Reading an antibody interface on a WYL domain-containing protein

An arginine on a short stretch of target helix faces both chains of an antibody, with charged and hydrophobic residues nearby. The target is a WYL domain-containing protein from Betaproteobacteria, possibly just one domain of it, and the binder is an antibody Fv. All structures and binding outcomes here are computed, not measured.

Target sequence: MQVIKEAIKNKQTLMICYKGLPRIIEAHVYGANSAGQEFVRGYQIGGASCTDEVGWKLLDVRKIQAVTIIPDQHFAKPRQGYVRNDPAITTVYAQV

Starting binder: VH: EVKLHQSGAELVNPGASVKISCKAPGYDLTNDLIEWVKQRPGHGLEWIGEIRLDSGSTNYNEKFKDKATFTADTSSNTAYMQLSSLTSDDSAVYYCAKTDYDYWGQGTTVTVSS VL: DIELTQSPSSMYASLGERVTITCKASQDVDDELNWFQQKPGKSPKTLIYHASYLLDGVPSRFSGSGSGQDYSLIISSLEFEDMGIYYCLQDLFFPYTFGGGTKLELK

Modelled complex:
Amino acid sequence: MQVIKEAIKNKQTLMICYKGLPRIIEAHVYGANSAGQEFVRGYQIGGASCTDEVGWKLLDVRKIQAVTIIPDQHFAKPRQGYVRNDPAITTVYAQV
Amino acid sequence: EVKLHQSGAELVNPGASVKISCKAPGYDLTNDLIEWVKQRPGHGLEWIGEIRLDSGSTNYNEKFKDKATFTADTSSNTAYMQLSSLTSDDSAVYYCAKTDYDYWGQGTTVTVSS
Amino acid sequence: DIELTQSPSSMYASLGERVTITCKASQDVDDELNWFQQKPGKSPKTLIYHASYLLDGVPSRFSGSGSGQDYSLIISSLEFEDMGIYYCLQDLFFPYTFGGGTKLELK
Repeated sequence: MQVIKEAIKNKQTLMICYKGLPRIIEAHVYGANSAGQEFVRGYQIGGASCTDEVGWKLLDVRKIQAVTIIPDQHFAKPRQGYVRNDPAITTVYAQV
Repeated sequence: EVKLHQSGAELVNPGASVKISCKAPGYDLTNDLIEWVKQRPGHGLEWIGEIRLDSGSTNYNEKFKDKATFTADTSSNTAYMQLSSLTSDDSAVYYCAKTDYDYWGQGTTVTVSS
Repeated sequence: DIELTQSPSSMYASLGERVTITCKASQDVDDELNWFQQKPGKSPKTLIYHASYLLDGVPSRFSGSGSGQDYSLIISSLEFEDMGIYYCLQDLFFPYTFGGGTKLELK
């Protein structure tokens, strides 16, 4: 999880494998809900396997299989639609 | 091919306990979550909870927290669910399934005699 | 708990007909919505995971769509072997919950 916290802090784009699917994600918030489930709120911009899903995703940390910071790839600002008080993440560990 | 194999059918008395096993011969479940599901006629499917085999970490549906207990034996690559204080409402088919539900066990029928 | 409401609860359809089964979640489940087929006396069989991804070996006449709270399973041309009960499952928020099922019968 340190890689995800670092990417959030530095606004670095992530390559992740999630439930067997590759994704390119701009991670914005990492935290937990009231049940203690840990999530990452991120904006998916694409995937290495030609997925065309773009938009906001809520990722269950337990289902993230691999995480890599994409070298020299950053996002300048929080993506449009970002909500700082995400109701799914009531305890924030890191956010942009 | 991943196949989950469950222990056989159980006919038990009220108040007894039963322990159901779930394993995948030829597939290492150590890094997987095993999900447990109950099915009764007319009641559909209910998630009981899950266990991660390597850590023994569990999450229970609150409805089943006092009914079900999950354990794991990593040396035998086996997950277990124990059901305690059985009543007729516990008569059902119980399934195990791998983390993403891509593979299901064949089911274990538990019948609580009246 | 997240309630999944499947519609219809049962239906009759003819061979070759396009069949649509819906699953509405009580809150956004972010495409963590799965579809299962169950035939009498058998364990459930996964058809669709992550809203729209077809599990290997599942016939291409099955597809999934939707996002947020509204999801659909579509059978483009019904075949005899498609009779059974279909369930949706959200696996994002604890407790994980199933829909009530849709029984599909030949007309």

Numbering runs sequentially along each chain, without an antibody numbering scheme. The arginine is target Arg62, which initially meets heavy-chain Leu33 and Glu50 and light-chain Tyr96. Each round alters the parent sequence, meaning the best design so far, and is judged against it.

Round 1. With light-chain Phe93Asn, would the binder hold the target more firmly?

Prediction: No, far less firmly. The phenylalanine, in CDR-L3, rests against target Phe39 and Leu58, while the variant yields no reliable pose. A small polar amide is probably a poor cover for this hydrophobic patch.

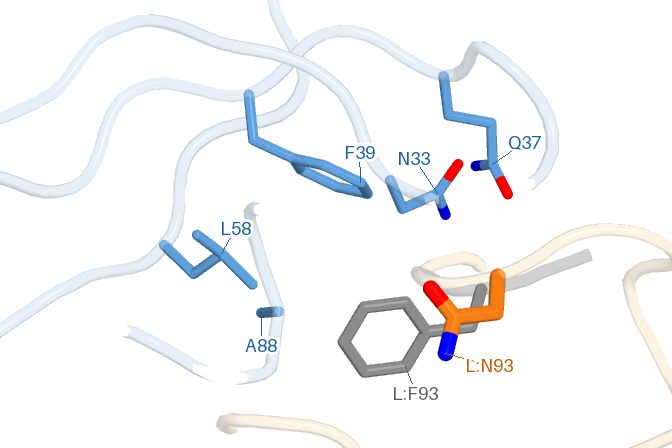
Light-chain Phe93Asn near target Phe39 and Leu58, with the old side chain gray, the new one orange and target residues blue. Throughout, dashed lines are the polar contacts of just the one model drawn; the discussion ignores those that don't recur across predictions.

Round 2. Would the light-chain Asp91Thr variant outcompete the parent for the target?

Prediction: Plausibly not; they look evenly matched. Threonine gives up this CDR-L3 position's salt bridges to target Lys19 and Lys63 but keeps the backbone hydrogen bond to Lys63. Heavy-chain Asp100 and light-chain Glu32 now pair with Lys63, which may compensate. The parent stays.

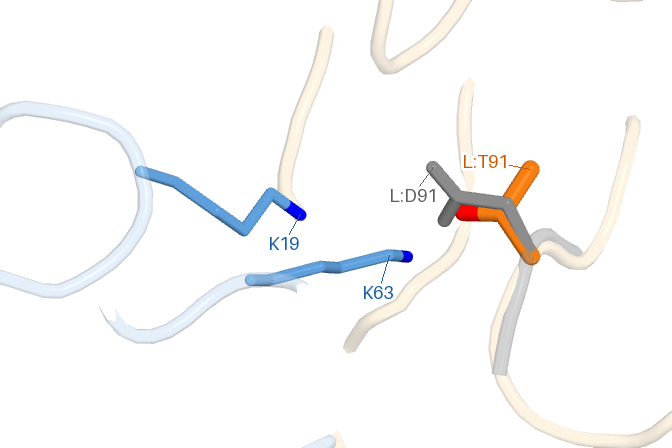
Light-chain Asp91Thr with target Lys19 and Lys63.

Round 3. How do light-chain Glu32Arg, Asp91Leu and Phe94Val together affect binding?

Prediction: Very unfavourably, with no trustworthy pose. In the parent, both acids pair with target Lys19, and Phe94 lies against target Gln37. Removing the acids and placing a positive charge near that lysine could be costly, but the substitutions cannot be judged separately.

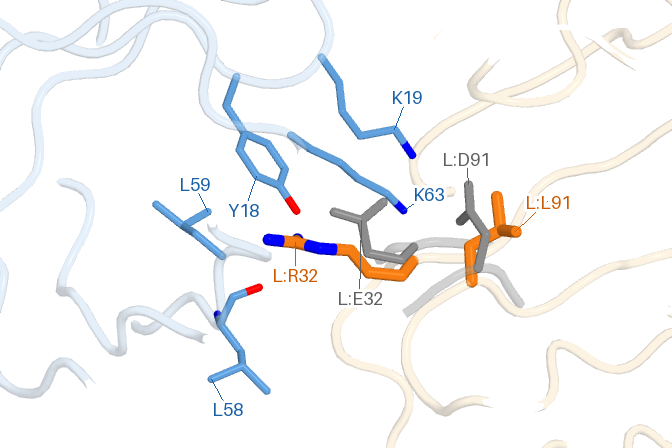
Light-chain Glu32Arg and Asp91Leu, laid onto the parent's pose, near target Tyr18, Lys19 and Lys63.

Round 4. Would light-chain Tyr53Asp give a firmer hold?

Prediction: No, about as firm as before. This CDR-L2 position loses its packing on target Leu21 and brings a like charge near target Asp52. Elsewhere, light-chain Glu32 loses its hydrogen bond to target Tyr18, while heavy-chain Ser57 gains one to target Arg62. The ring seems dispensable in this parent, which is retained.

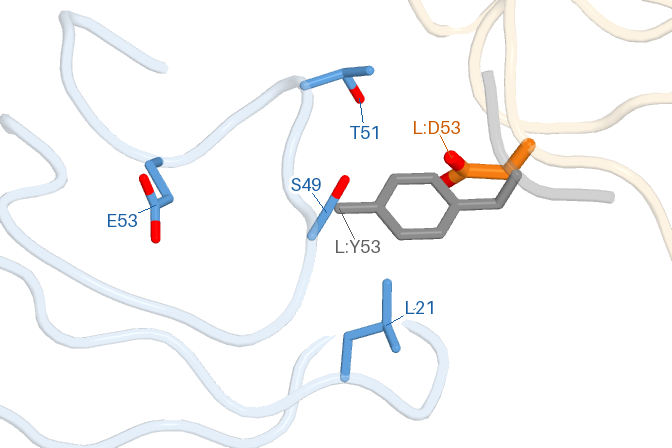
Light-chain Tyr53Asp near target Leu21 and Glu53.

Round 5. Would light-chain Tyr53Phe win the target from the parent?

Prediction: Probably not; the two look level. Either ring sits against target Leu21, so the hydroxyl appears to add little at this stage. Tyrosine stays.

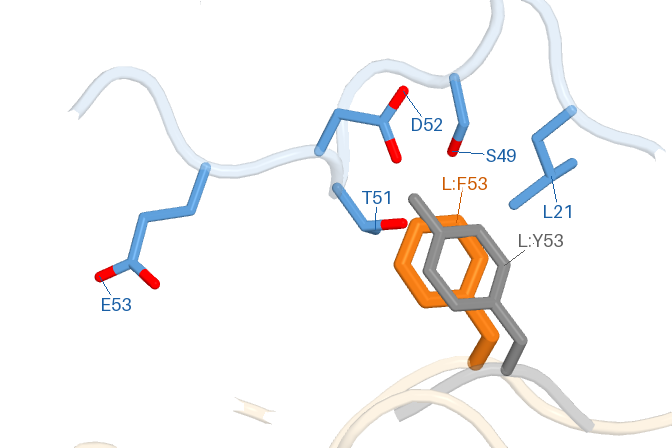
Light-chain Tyr53Phe near target Leu21 and Asp52.

Round 6. What does light-chain Asp31Gln do to binding?

Prediction: Little, and the parent stands. The CDR-L1 aspartate forms a salt bridge with target Lys57 but sits near the like-charged target Glu53. Glutamine hydrogen-bonds to Lys57 instead, perhaps offsetting a weaker attraction by relieving the repulsion.

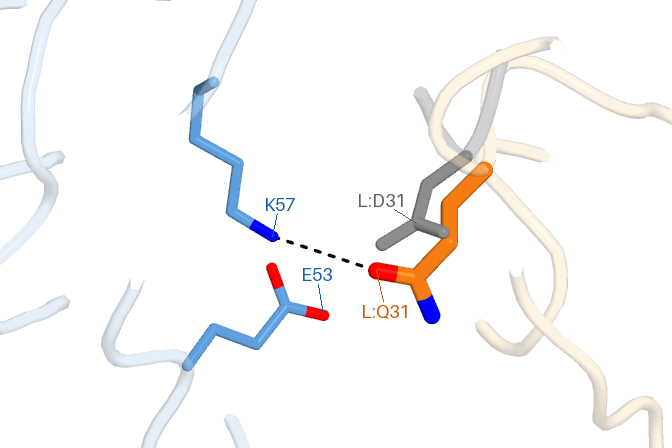
Light-chain Asp31Gln with target Glu53 and Lys57.

Round 7. Carrying light-chain Leu92Asp, would the binder grip more tightly?

Prediction: No, much less tightly. The CDR-L3 leucine contacts target Phe39, and its backbone hydrogen-bonds to target Gln37. No dependable pose emerges with aspartate, probably because burying a charge against an aromatic ring means shedding water for little return.

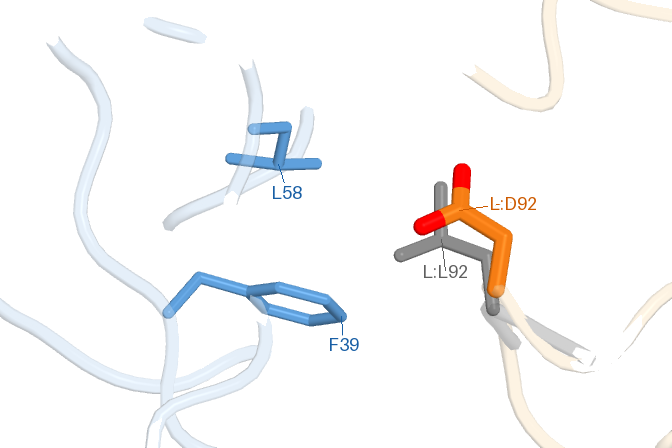
Light-chain Leu92Asp near target Phe39 and Leu58.

Round 8. Would the light-chain Phe94Arg variant outcompete the parent?

Prediction: Yes, plausibly it would. Arginine preserves this CDR-L3 position's packing and backbone hydrogen bond with target Gln37, adds a salt bridge to target Asp60, and lies against target Arg62 despite their like charges. Heavy-chain Asn31 also reaches target Gln65, although some light-chain contacts with target Tyr18, Lys19 and Leu21 lapse. The new charge pair is a likely source of the gain, and this variant becomes the parent.

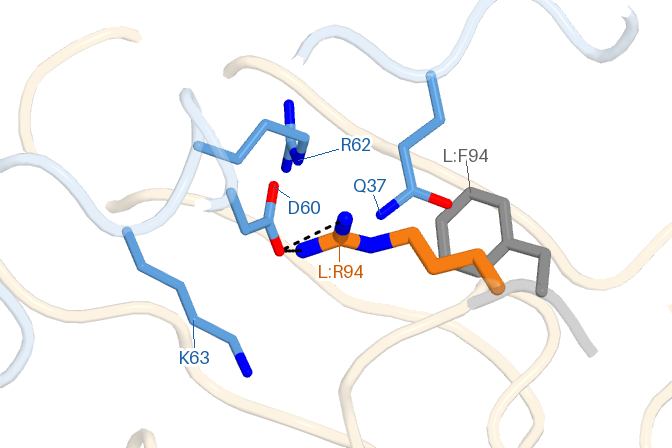
Light-chain Phe94Arg with target Gln37, Asp60 and Arg62.

Round 9. What is the combined effect of heavy-chain Arg52Trp and light-chain Phe93Met and Arg94Tyr?

Prediction: Binding suffers greatly, and the pose cannot be settled. In the parent, heavy-chain Arg52 hydrogen-bonds to the backbone of target Arg62, light-chain Phe93 covers target Phe39, and light-chain Arg94 pairs with target Asp60. Disturbing any of these might contribute.

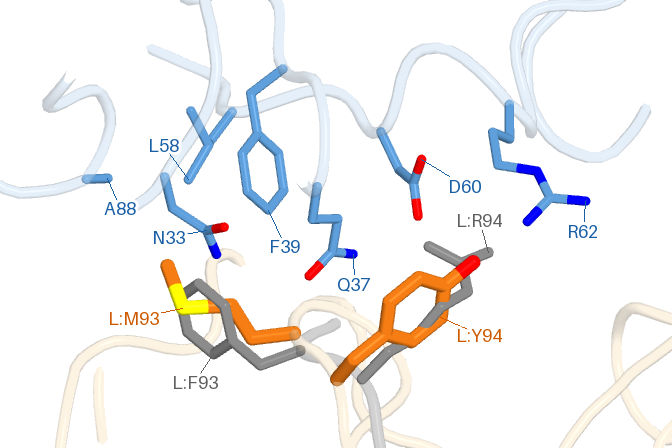
Light-chain Arg94Tyr and Phe93Met near target Phe39, Asp60 and Arg62.

Round 10. With heavy-chain Asn59Asp, would the binder hold on more firmly?

Prediction: Yes, more firmly. The CDR-H2 asparagine only grazes target Arg62, whereas aspartate settles against it. No salt bridge appears, but a negative charge of similar size plausibly suits the arginine better. The substitution is carried forward.

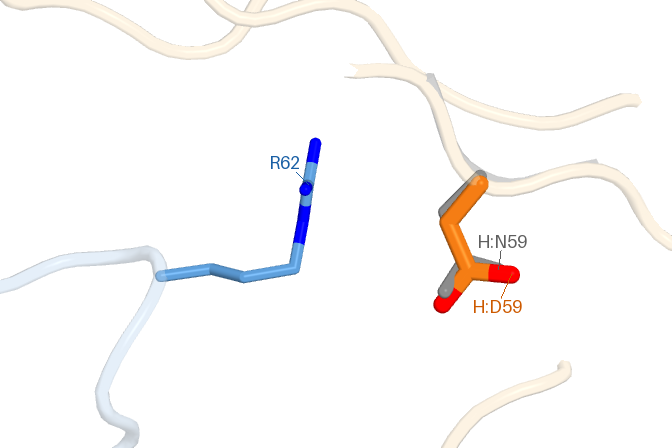
Heavy-chain Asn59Asp beside target Arg62.

Round 11. Would a variant with heavy-chain Asp100Ser and light-chain Leu92Asp and Arg94Phe beat the parent to the target?

Prediction: No, it would plausibly lose by a wide margin. No credible pose is found. The substitutions remove the acid in CDR-H3 that pairs with target Lys19, the leucine against target Phe39 and Leu58, and the arginine that pairs with target Asp60. Leu92Asp was very damaging alone and may suffice to explain this.

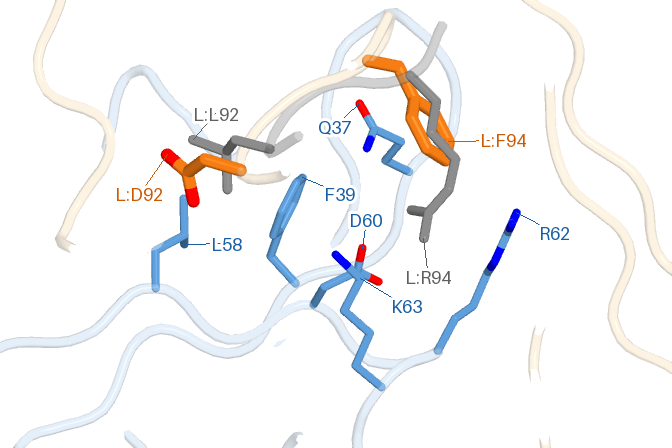
Light-chain Arg94Phe and Leu92Asp near target Phe39, Leu58 and Asp60.

Round 12. How does light-chain Ser52Lys affect binding?

Prediction: Neutrally; binding is essentially unaltered. Neither residue at this CDR-L2 position makes lasting contact with the target, so serine remains.

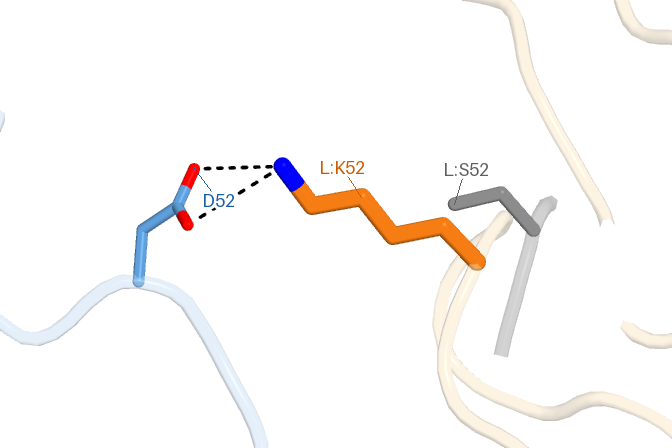
Light-chain Ser52Lys with target Asp52.

Round 13. Would heavy-chain Asp28Asn tighten the hold?

Prediction: No, it stays about the same. This CDR-H1 position has no consistent target partner with or without its charge. The parent is unchanged.

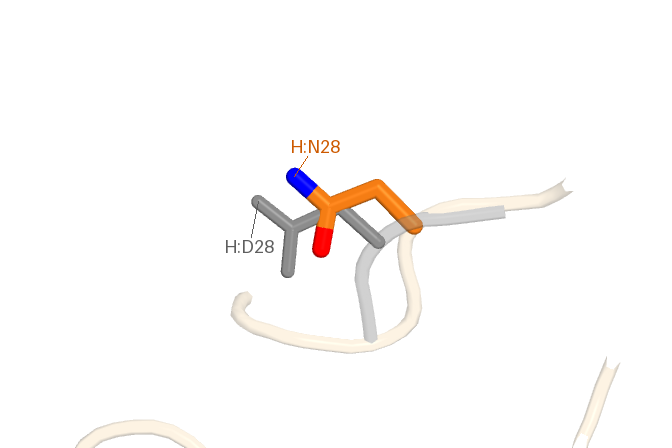
Heavy-chain Asp28Asn, with no target residue near enough to draw.

Round 14. Would heavy-chain Leu29Phe and Asp59Asn with light-chain Arg94Leu outcompete the parent?

Prediction: No, the variant would plausibly lose. Light-chain Leu94 keeps the contacts with target Gln37 but not those with target Asp60 and Arg62. Heavy-chain Asn59 still touches Arg62, though heavy-chain Leu33 and Glu50 no longer pack there, and position 29 stays out of contact. Light-chain Asp91 regains its salt bridge to target Lys19. The decline fits the removal of two previously helpful charges, but their shares are unknown.

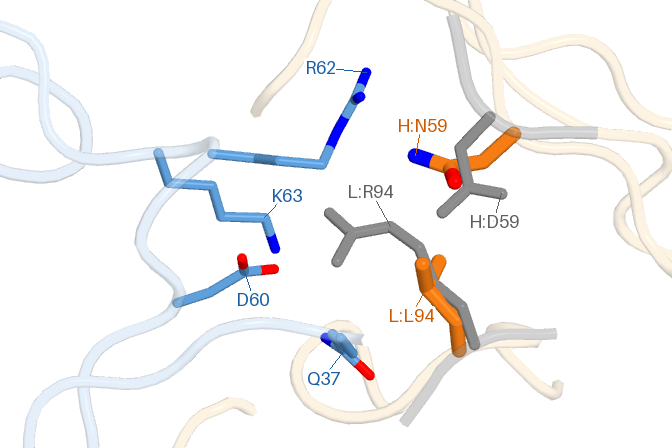
Light-chain Arg94Leu and heavy-chain Asp59Asn near target Gln37, Asp60 and Arg62.

Round 15. What effect do heavy-chain Asp54Ser and light-chain Asp31Lys and Ser52Lys have together?

Prediction: A favourable one; binding improves. None of these positions has a steady target contact in the parent. Now both lysines form salt bridges with target Glu53, and light-chain Tyr53 hydrogen-bonds to the backbone of target Cys50. Heavy-chain Ser54, in CDR-H2, stays out of contact, and some contacts with target Leu58, Ile64 and Gln65 drop away.

Positive charge around this acidic loop is a reasonable explanation. Yet Ser52Lys alone changed little, and the other two were never isolated, so the credit belongs to the set. All three enter the parent sequence.

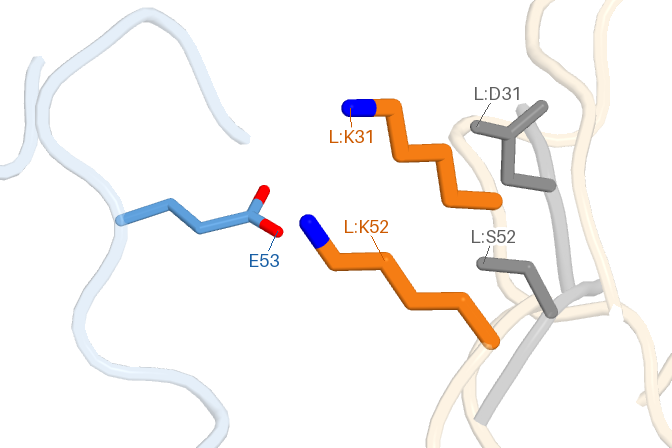
Light-chain Asp31Lys and Ser52Lys with target Glu53.

Round 16. With light-chain Asp30Arg, Leu92Met and Phe93Arg, would the binder hold more firmly?

Prediction: No, far less firmly, and without a convincing pose. In the parent, Asp30 of CDR-L1 hydrogen-bonds to the backbone of target Leu58, while Leu92 and Phe93 cover target Phe39. A charge on that hydrophobic patch is a suspect, in keeping with rounds 1 and 7, though no single substitution can be blamed.

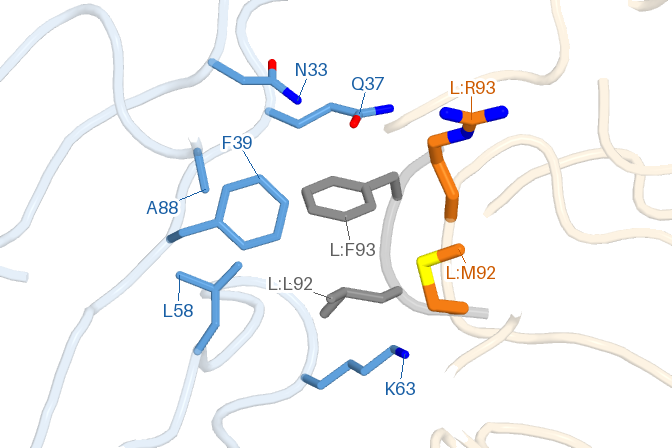
Light-chain Phe93Arg and Leu92Met near target Phe39 and Leu58.

Round 17. Would the heavy-chain Ser55Asp variant outcompete the parent?

Prediction: Plausibly not; they are closely matched. Neither side chain at this CDR-H2 position engages the target steadily. Light-chain Tyr53 loses its hydrogen bond to target Cys50, a change the local contacts do not explain. The parent is kept.

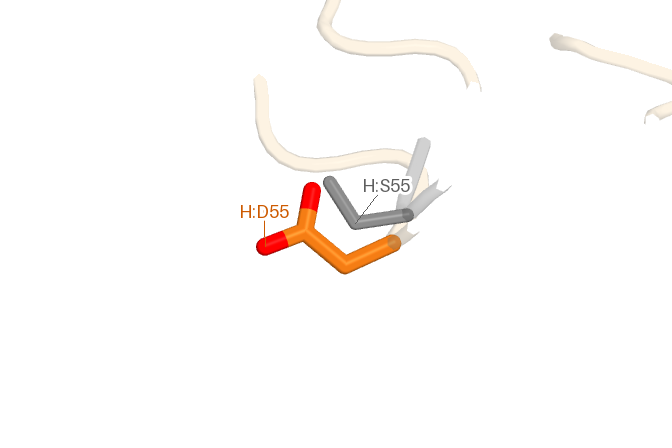
Heavy-chain Ser55Asp, with no target residue close enough to show.

The best design overall comes from round 15 and carries heavy-chain Asp54Ser and Asn59Asp with light-chain Asp31Lys, Ser52Lys and Phe94Arg. It is predicted to bind far better than the starting binder, with moderate confidence in the modelled interface.

Final binder: VH: EVKLHQSGAELVNPGASVKISCKAPGYDLTNDLIEWVKQRPGHGLEWIGEIRLSSGSTDYNEKFKDKATFTADTSSNTAYMQLSSLTSDDSAVYYCAKTDYDYWGQGTTVTVSS VL: DIELTQSPSSMYASLGERVTITCKASQDVDKELNWFQQKPGKSPKTLIYHAKYLLDGVPSRFSGSGSGQDYSLIISSLEFEDMGIYYCLQDLFRPYTFGGGTKLELK

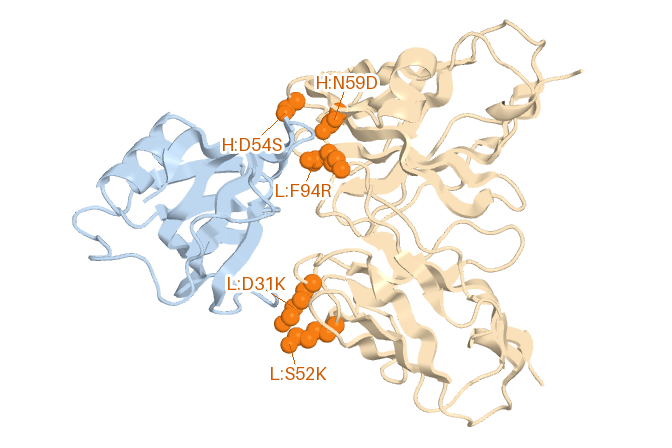
The whole final complex, with the target pale blue, the binder pale orange and side chains that differ from the start as orange spheres.

For this target, the predictions favour hydrophobic cover on target Phe39 and Leu58, supplied by light-chain Leu92 and Phe93. Beside it, they favour light-chain Arg94, which reaches target Asp60 while its backbone holds target Gln37. Target Arg62 is best served by acidic and hydrogen-bonding partners: heavy-chain Glu50, Asp59, Ser57 and, through the target backbone, Arg52. Light-chain lysines at 31 and 52 suit target Glu53, on the evidence of a combined change, and light-chain Glu32 supplies an acid for target Lys19.

The predictions argue against small polar or charged side chains on the hydrophobic patch, and caution against stripping several acids from around target Lys19 at once. They offer little reward for lone changes at positions that stay out of contact, such as heavy-chain 28 and 55.